Q: What chemical problem does this site on a Streptomyces helix-turn-helix transcriptional regulator pose for an antibody Fv?

A: Small nonpolar patches and exposed backbone lie among arginines and acidic residues, so a binder has to cover the patches while accommodating both kinds of charge. A computational model judges predicted interfaces here, so neither structures nor binding changes are measured.

Q: Here are the sequences, numbered sequentially along each chain.

Target: MRNLRVRLPQQDDADPEREMSYDIAQQVFEERTALGLTQGELAERSGTKQPAISGIESAKKLPTLGLLLRIAAALDRRLVIRFEKIKDSE

Starting Fv: VH: EVQLQESGPSLVKPSQTLSLTCSVTGVFIEYRPLNWIRKFPGNKFEYMGYIVFGDKAKYNPSLKSRISFTRDTSKNQFYLKLNSVTTEDTATYYCAISLKTIWGAGTTVTVSS VL: DVVMTQSPVSLPVSLGDQASISCRSSQSAVNSEGFTVLHWFLQKPGQSPKLLIYKASDRYSGVPDRFSGSGSGTDFTFKISRVEAEDLGVYFCFQRVNFPATFGGGTKLEIK

The two are predicted to dock like this:
């Protein structure tokens, strides 16, 4: 049985904070499980507590940038943030 | 490219304190778990422990109060101190920021009179 | 500590032979979320260990498909389907389920 996060398609365009929360949750879950870490182990390696990881992975809250940097480092990843042009459309 | 290099004495007398430095380039250490591992003669590895953000450390119980880790994020270095060494502490010491893929080349320390 | 027992200690082979190394852990290498945290490394003289297999059976990037791992729970096997000269060295299994992480005693793969 898998604990996968399911993105809600209708809400991605209407709520940027919720969209970001789902994207972060999905990436943290995928990277953590690829390393075989429990949420508690990731929390310990990130210098935080297990409820913080659980809250991030359930998309209940957006982590601070500082916490996200620590999580990325504990996952052996570099955090990259880009400001992209808004698509010219109609 | 990420590189780690261990440095310190190659010879230490029994009862002294062994001090080693891991110098890191290519990545900032501030947020990363930072590890020490040693390999004894005869191919026996021992994981010594780690230090993480907030200077929190976790040590192998076999080393108990003899060991401490510190770090200096401004120099991008982290450190090992091992007190009261004996000949049984003769080993090659490695630092690592990923136990899977990113280890230093190791430095050999002999404990001898 | 979780004890990792490898066999054999020394494995003499001819080039082109199949090689098989066993690793037994004294406790399950499966963590509380069901992940197997059992890795295989190769170390050559003067070098740091290089990851070959992680999570018991997944090949690390760039590792040839002649290397494979299998097993679950406490019993694990590492195989080389056709040994090449570059494969010689000491192989270690490694667990990171229970702190401290521990290594097997090594298996030296050498030409007979």

Each step edits the incumbent, the best design so far. Will the target be bound less tightly after light-chain K55→I?

A: No, about equally tightly, by prediction. This CDR-L2 lysine only grazes target T33 and A34, and isoleucine grazes A34, L35 and G36. Little seems to be at stake in either contact, and the starting design remains the incumbent.

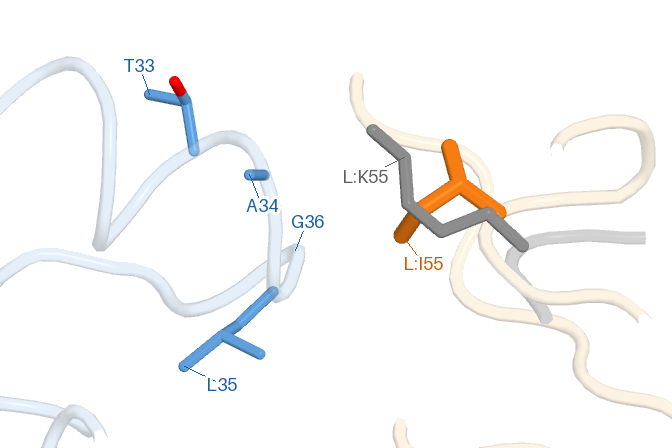
Light-chain K55→I beside target T33, A34, L35 and G36, with the old side chain gray, the new one orange and target residues blue. These views use one predicted model apiece and draw its polar contacts as dashes; the text counts only contacts that most of the models share.

Q: Is heavy-chain K58→N/light-chain R96→D likely to gain or lose affinity?

A: Likely neither, so it is not kept. Heavy-chain 58 in CDR-H2 loses its salt bridge to target E44. Light-chain 96 in CDR-L3 trades a hydrogen bond to the target L35 backbone for a salt bridge with target R45. Gains and losses may cancel.

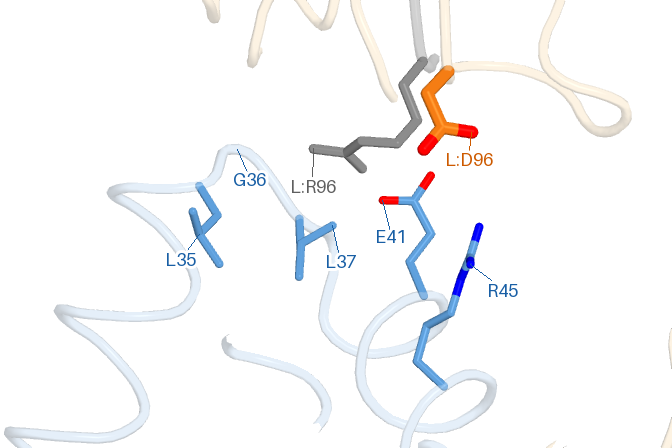
Light-chain R96→D near target L35, E41 and R45.

Q: Does heavy-chain V52→I/light-chain A29→V damage the interface?

A: No, binding likely holds, and the incumbent stays. The CDR-H2 valine rests against target R45, whereas isoleucine only brushes E44, R45 and G47. Light-chain 29 in CDR-L1 makes no lasting contact either way, so the added bulk appears to buy nothing.

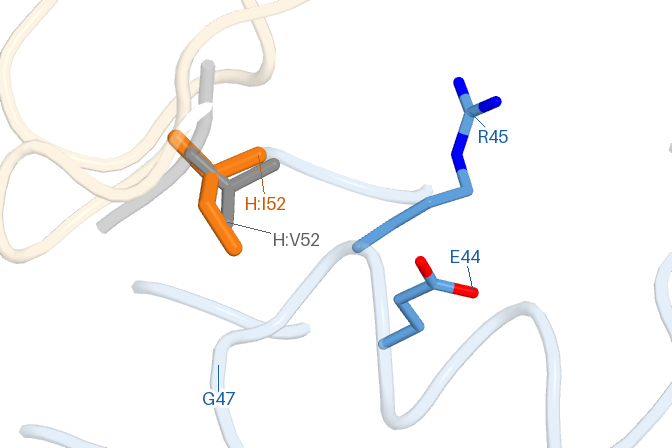
Heavy-chain V52→I near target E44, R45 and G47.

Q: Is binding preserved, improved or reduced following heavy-chain P33→W/light-chain K55→V?

A: Preserved, in the model. The CDR-H1 proline lies against target R45 and A74, and tryptophan keeps only R45. Valine at light-chain 55 settles onto target L35, perhaps compensating. Neither edit carries forward.

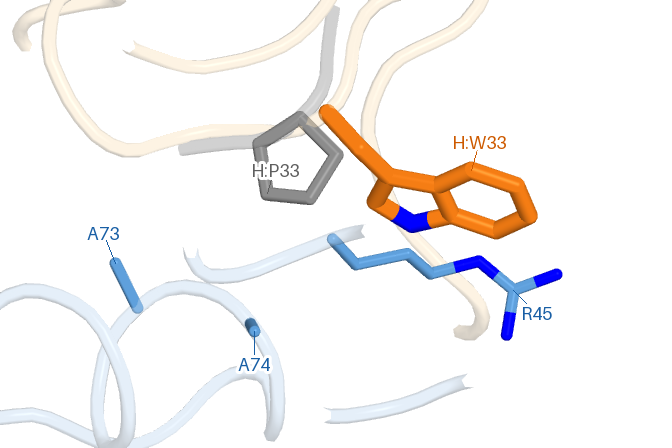
Heavy-chain P33→W near target R45, A73 and A74.

Q: Will heavy-chain Y31→Q loosen the hold on the target?

A: No, the predicted hold is about the same. Glutamine lies against target L69 and R70 just as the CDR-H1 tyrosine does, which suggests that this contact needs no aromatic ring. The incumbent keeps its tyrosine.

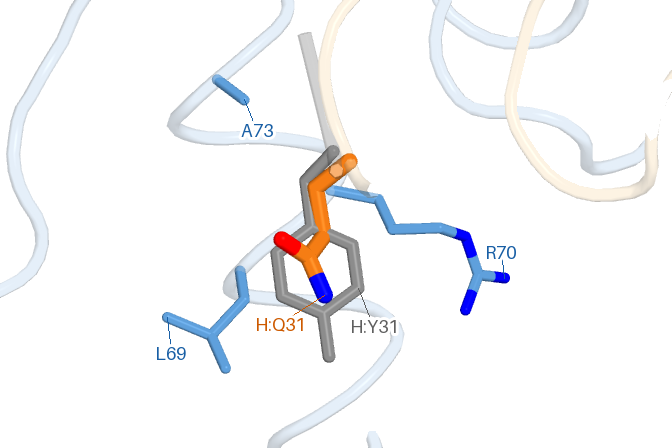
Heavy-chain Y31→Q near target L69, R70 and A73.

Q: Assess whether heavy-chain Y31→V/light-chain F35→Y gains or loses affinity.

A: Affinity probably holds, leaving the incumbent in place. Valine retains target L69 and R70 and adds A73. In CDR-L1, tyrosine covers target T33 and G36 as phenylalanine does, with no evident benefit from its hydroxyl.

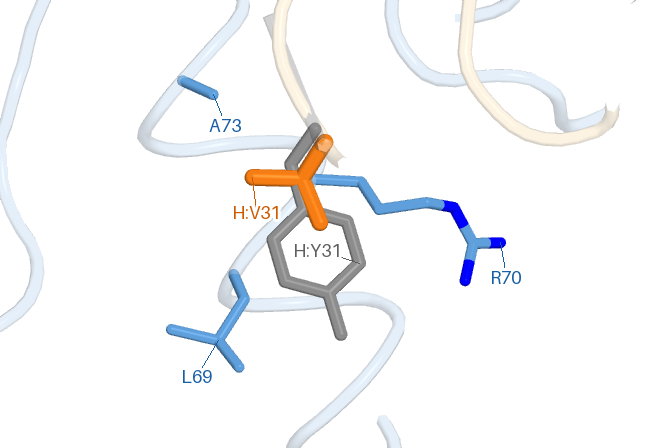
Heavy-chain Y31→V near target L69, R70 and A73.

Q: Can you tell me whether heavy-chain F53→I/light-chain S32→D harms the interface?

A: Yes, binding likely suffers badly, and the pair is dropped. Beforehand, the CDR-H2 phenylalanine leans on target R70 and the CDR-L1 serine skims target T38. Afterwards, the Fv cannot be placed reliably. Losing a ring against arginine could be responsible, but so could the new charge.

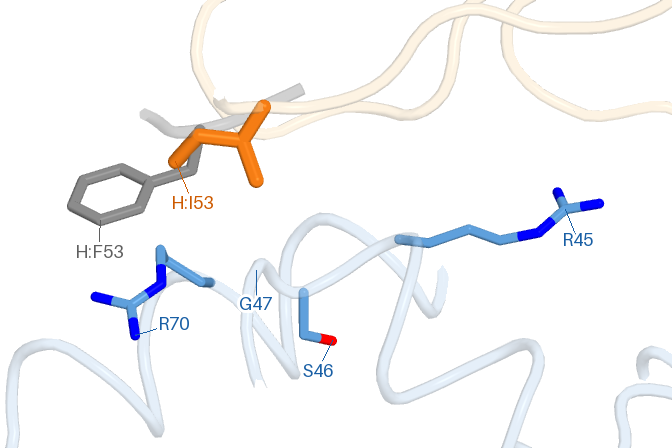
Heavy-chain F53→I near target R45, S46, G47 and R70.

Q: Does heavy-chain L99→N preserve, improve or reduce binding?

A: It improves predicted binding and gives a new incumbent. The CDR-H3 leucine has no stable contact, while asparagine hydrogen-bonds to target R45, D76 and the A74 backbone. An amide both donates and accepts hydrogen bonds, which plausibly suits a spot between opposite charges. The gain comes even though heavy-chain K100 leaves target L35 and sits near the like-charged R45.

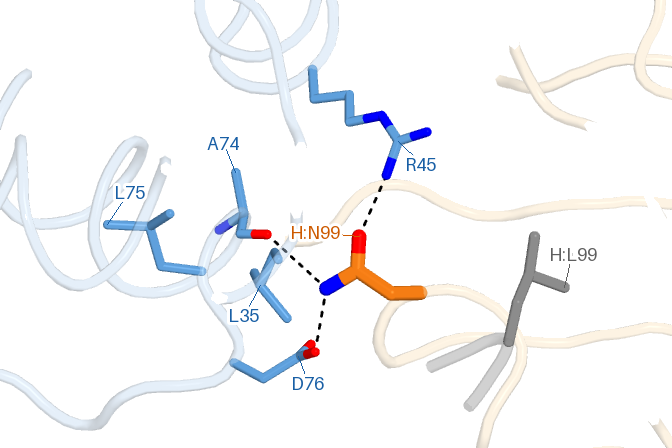
Heavy-chain L99→N near target R45, A74 and D76.

Q: Will the target be bound less tightly after heavy-chain R32→F/F53→W?

A: No, more tightly in the model, and both edits join the incumbent. Position 32 in CDR-H1 still rests on target A73 and position 53 on target R70, while heavy-chain S98 gains a hydrogen bond to the target A73 backbone. Phenylalanine may suit the nonpolar alanine better, and tryptophan offers arginine a broader ring face, but their shares cannot be separated.

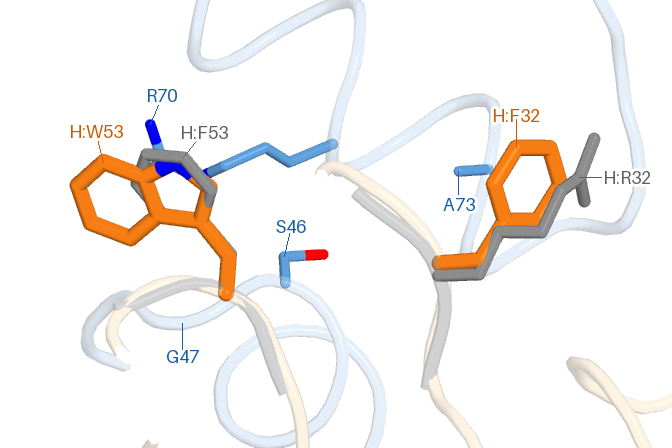
Heavy-chain R32→F/F53→W near target S46, G47, R70 and A73.

Q: Would you expect heavy-chain Y31→K/S98→I to gain or lose affinity?

A: It is expected to lose a great deal, so the incumbent stands. The tyrosine contacts target L69 and R70, and the CDR-H3 serine bonds to the target A73 backbone, but the variant has no dependable bound arrangement. Lysine could be repelled by R70, and isoleucine replaces a small hydroxyl with nonpolar bulk. Either might be the cause.

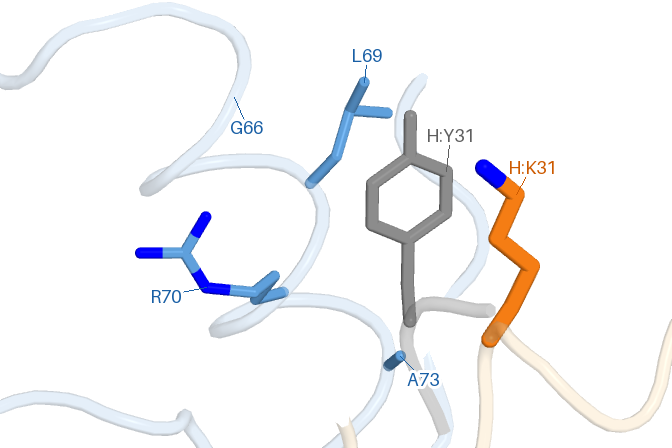
Heavy-chain Y31→K near target L69, R70 and A73.

Q: Does light-chain F35→V damage the interface?

A: Yes, binding likely suffers, and phenylalanine stays. In the incumbent its ring spans target T33, G36 and L37, whereas valine reaches only G36. Glycine leaves the backbone exposed, and a broad, flat side chain probably covers that surface best.

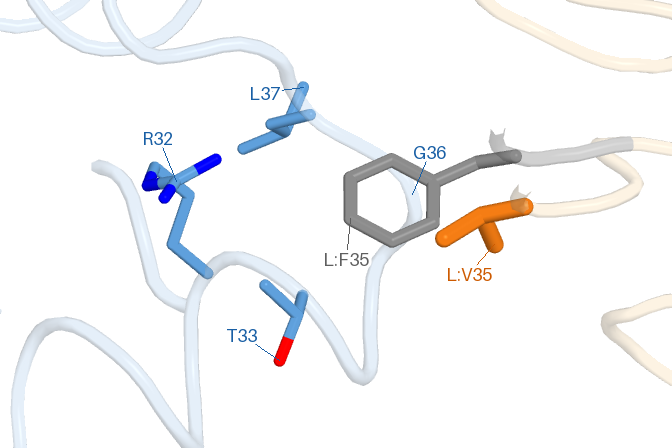
Light-chain F35→V near target T33, G36 and L37.

Q: Is binding preserved, improved or reduced with heavy-chain F32→M/light-chain F35→N?

A: Reduced, by prediction, so neither is retained. Methionine makes only glancing contact with target A73, and asparagine with target T33 and G36, where both rings sat firmly. Losing the light-chain ring could suffice, given the valine result, so methionine's own cost is uncertain.

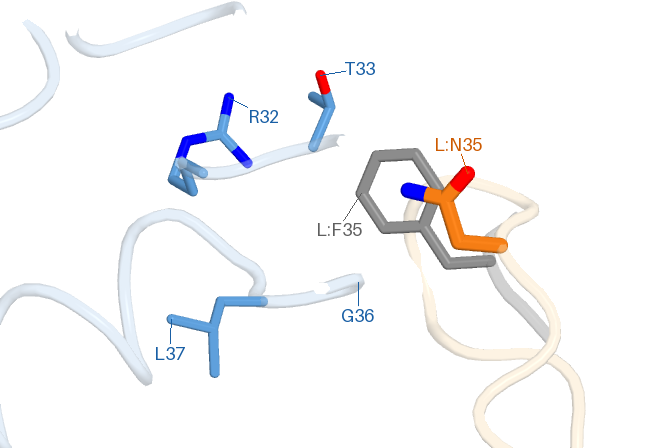
Light-chain F35→N near target T33, G36 and L37.

Q: Will heavy-chain W53→L/light-chain R96→L weaken the hold on the target?

A: Yes, the predicted hold is far weaker, and the incumbent is unchanged. Tryptophan lies on target R70. The arginine bonds to the target L35 backbone and pairs with E41, although it is also close to R45. With the leucines, no credible binding position emerges. This is the second collapse involving an aliphatic residue at heavy-chain 53, which hints that the ring matters, though both involve another edit.

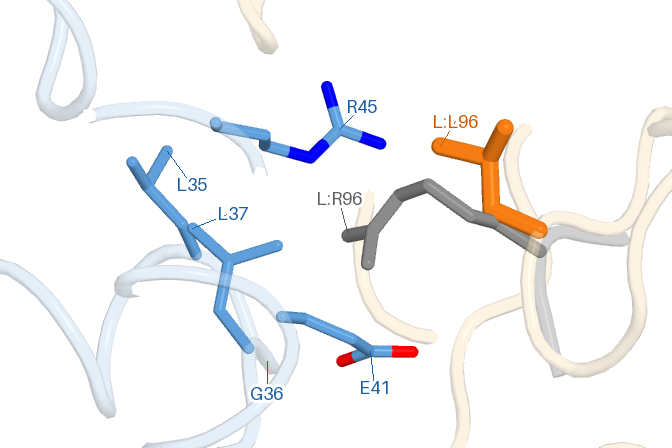
Light-chain R96→L near target L35, E41 and R45.

Q: Assess the likely affinity change for heavy-chain Y31→D/light-chain N31→S.

A: A loss is likely, and the pair is set aside. Aspartate still lies against target L69 and R70. In CDR-L1, asparagine bonds to the target G36 backbone and rests on T38, but serine merely brushes T38. The shorter side chain is the more visible suspect, although aspartate may contribute.

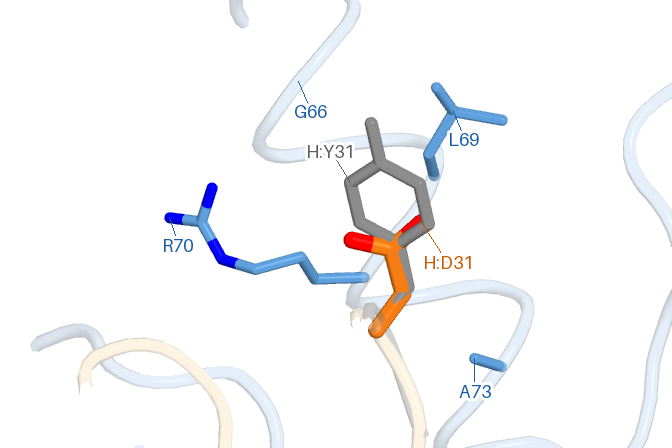
Heavy-chain Y31→D near target L69, R70 and A73.

Q: Can you tell me whether heavy-chain Y50→F/light-chain R96→T damages the interface?

A: No, it likely benefits binding, and the variant becomes the incumbent. Position 50 in CDR-H2 gives up its hydrogen bond to target E44. Threonine drops the arginine's bonds to target L35 and E41, only skimming E41, but also removes a positive charge beside target R45. Elsewhere, heavy-chain K58 settles against target E44 and heavy-chain T101 bonds to target D76, while heavy-chain N99 loses its bond to target R45. Reduced repulsion and this rearrangement may outweigh the losses, but the contacts do not settle it.

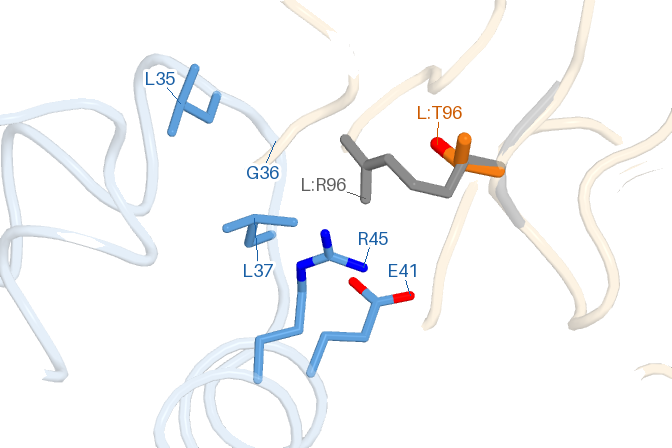
Light-chain R96→T near target L35, E41 and R45.

Q: Which design is best overall?

A: The one carrying heavy-chain R32→F/Y50→F/F53→W/L99→N and light-chain R96→T. It is predicted to bind far better than the start, with a confidently modelled interface.

Final Fv: VH: EVQLQESGPSLVKPSQTLSLTCSVTGVFIEYFPLNWIRKFPGNKFEYMGFIVWGDKAKYNPSLKSRISFTRDTSKNQFYLKLNSVTTEDTATYYCAISNKTIWGAGTTVTVSS VL: DVVMTQSPVSLPVSLGDQASISCRSSQSAVNSEGFTVLHWFLQKPGQSPKLLIYKASDRYSGVPDRFSGSGSGTDFTFKISRVEAEDLGVYFCFQTVNFPATFGGGTKLEIK

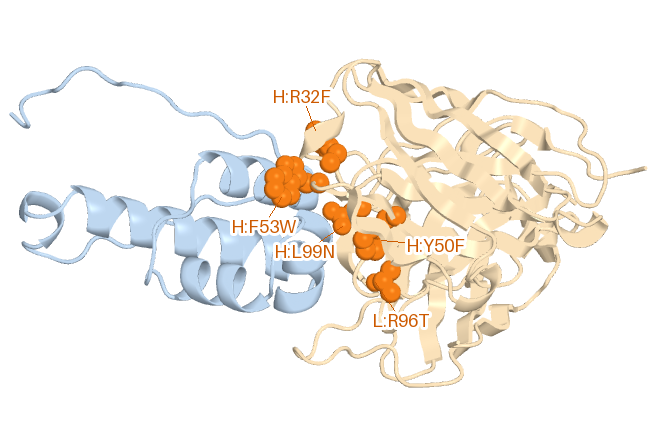
The final complex, with the target pale blue, the binder pale orange and side chains that differ from the start as orange spheres.

Q: What does this target want from a binder?

A: The predictions favor small polar side chains in CDR-H3, where heavy-chain S98, N99 and T101 bond to target D76, and the first two also to the backbone of A73 and A74. They favor an aromatic ring at light-chain 35 over target T33 and G36. Heavy-chain N99 and that ring have the clearest support, from single edits.

Paired edits point to rings at heavy-chain 32 and 53, against target A73 and R70, and to asparagine at light-chain 31 for the target G36 backbone. Heavy-chain F50 with light-chain T96 is favored as a combination. Salt bridges from heavy-chain K58 to target E44 and from light-chain E33 to target R32 complete the modelled interface, though neither is tested alone.

Heavy-chain 31 tolerates glutamine or valine, and light-chain 55 isoleucine or valine, without predicted gain. The predictions argue against shrinking light-chain 35 and, less certainly, against an aliphatic residue at heavy-chain 53, nonpolar bulk at heavy-chain 98 or a charge at heavy-chain 31.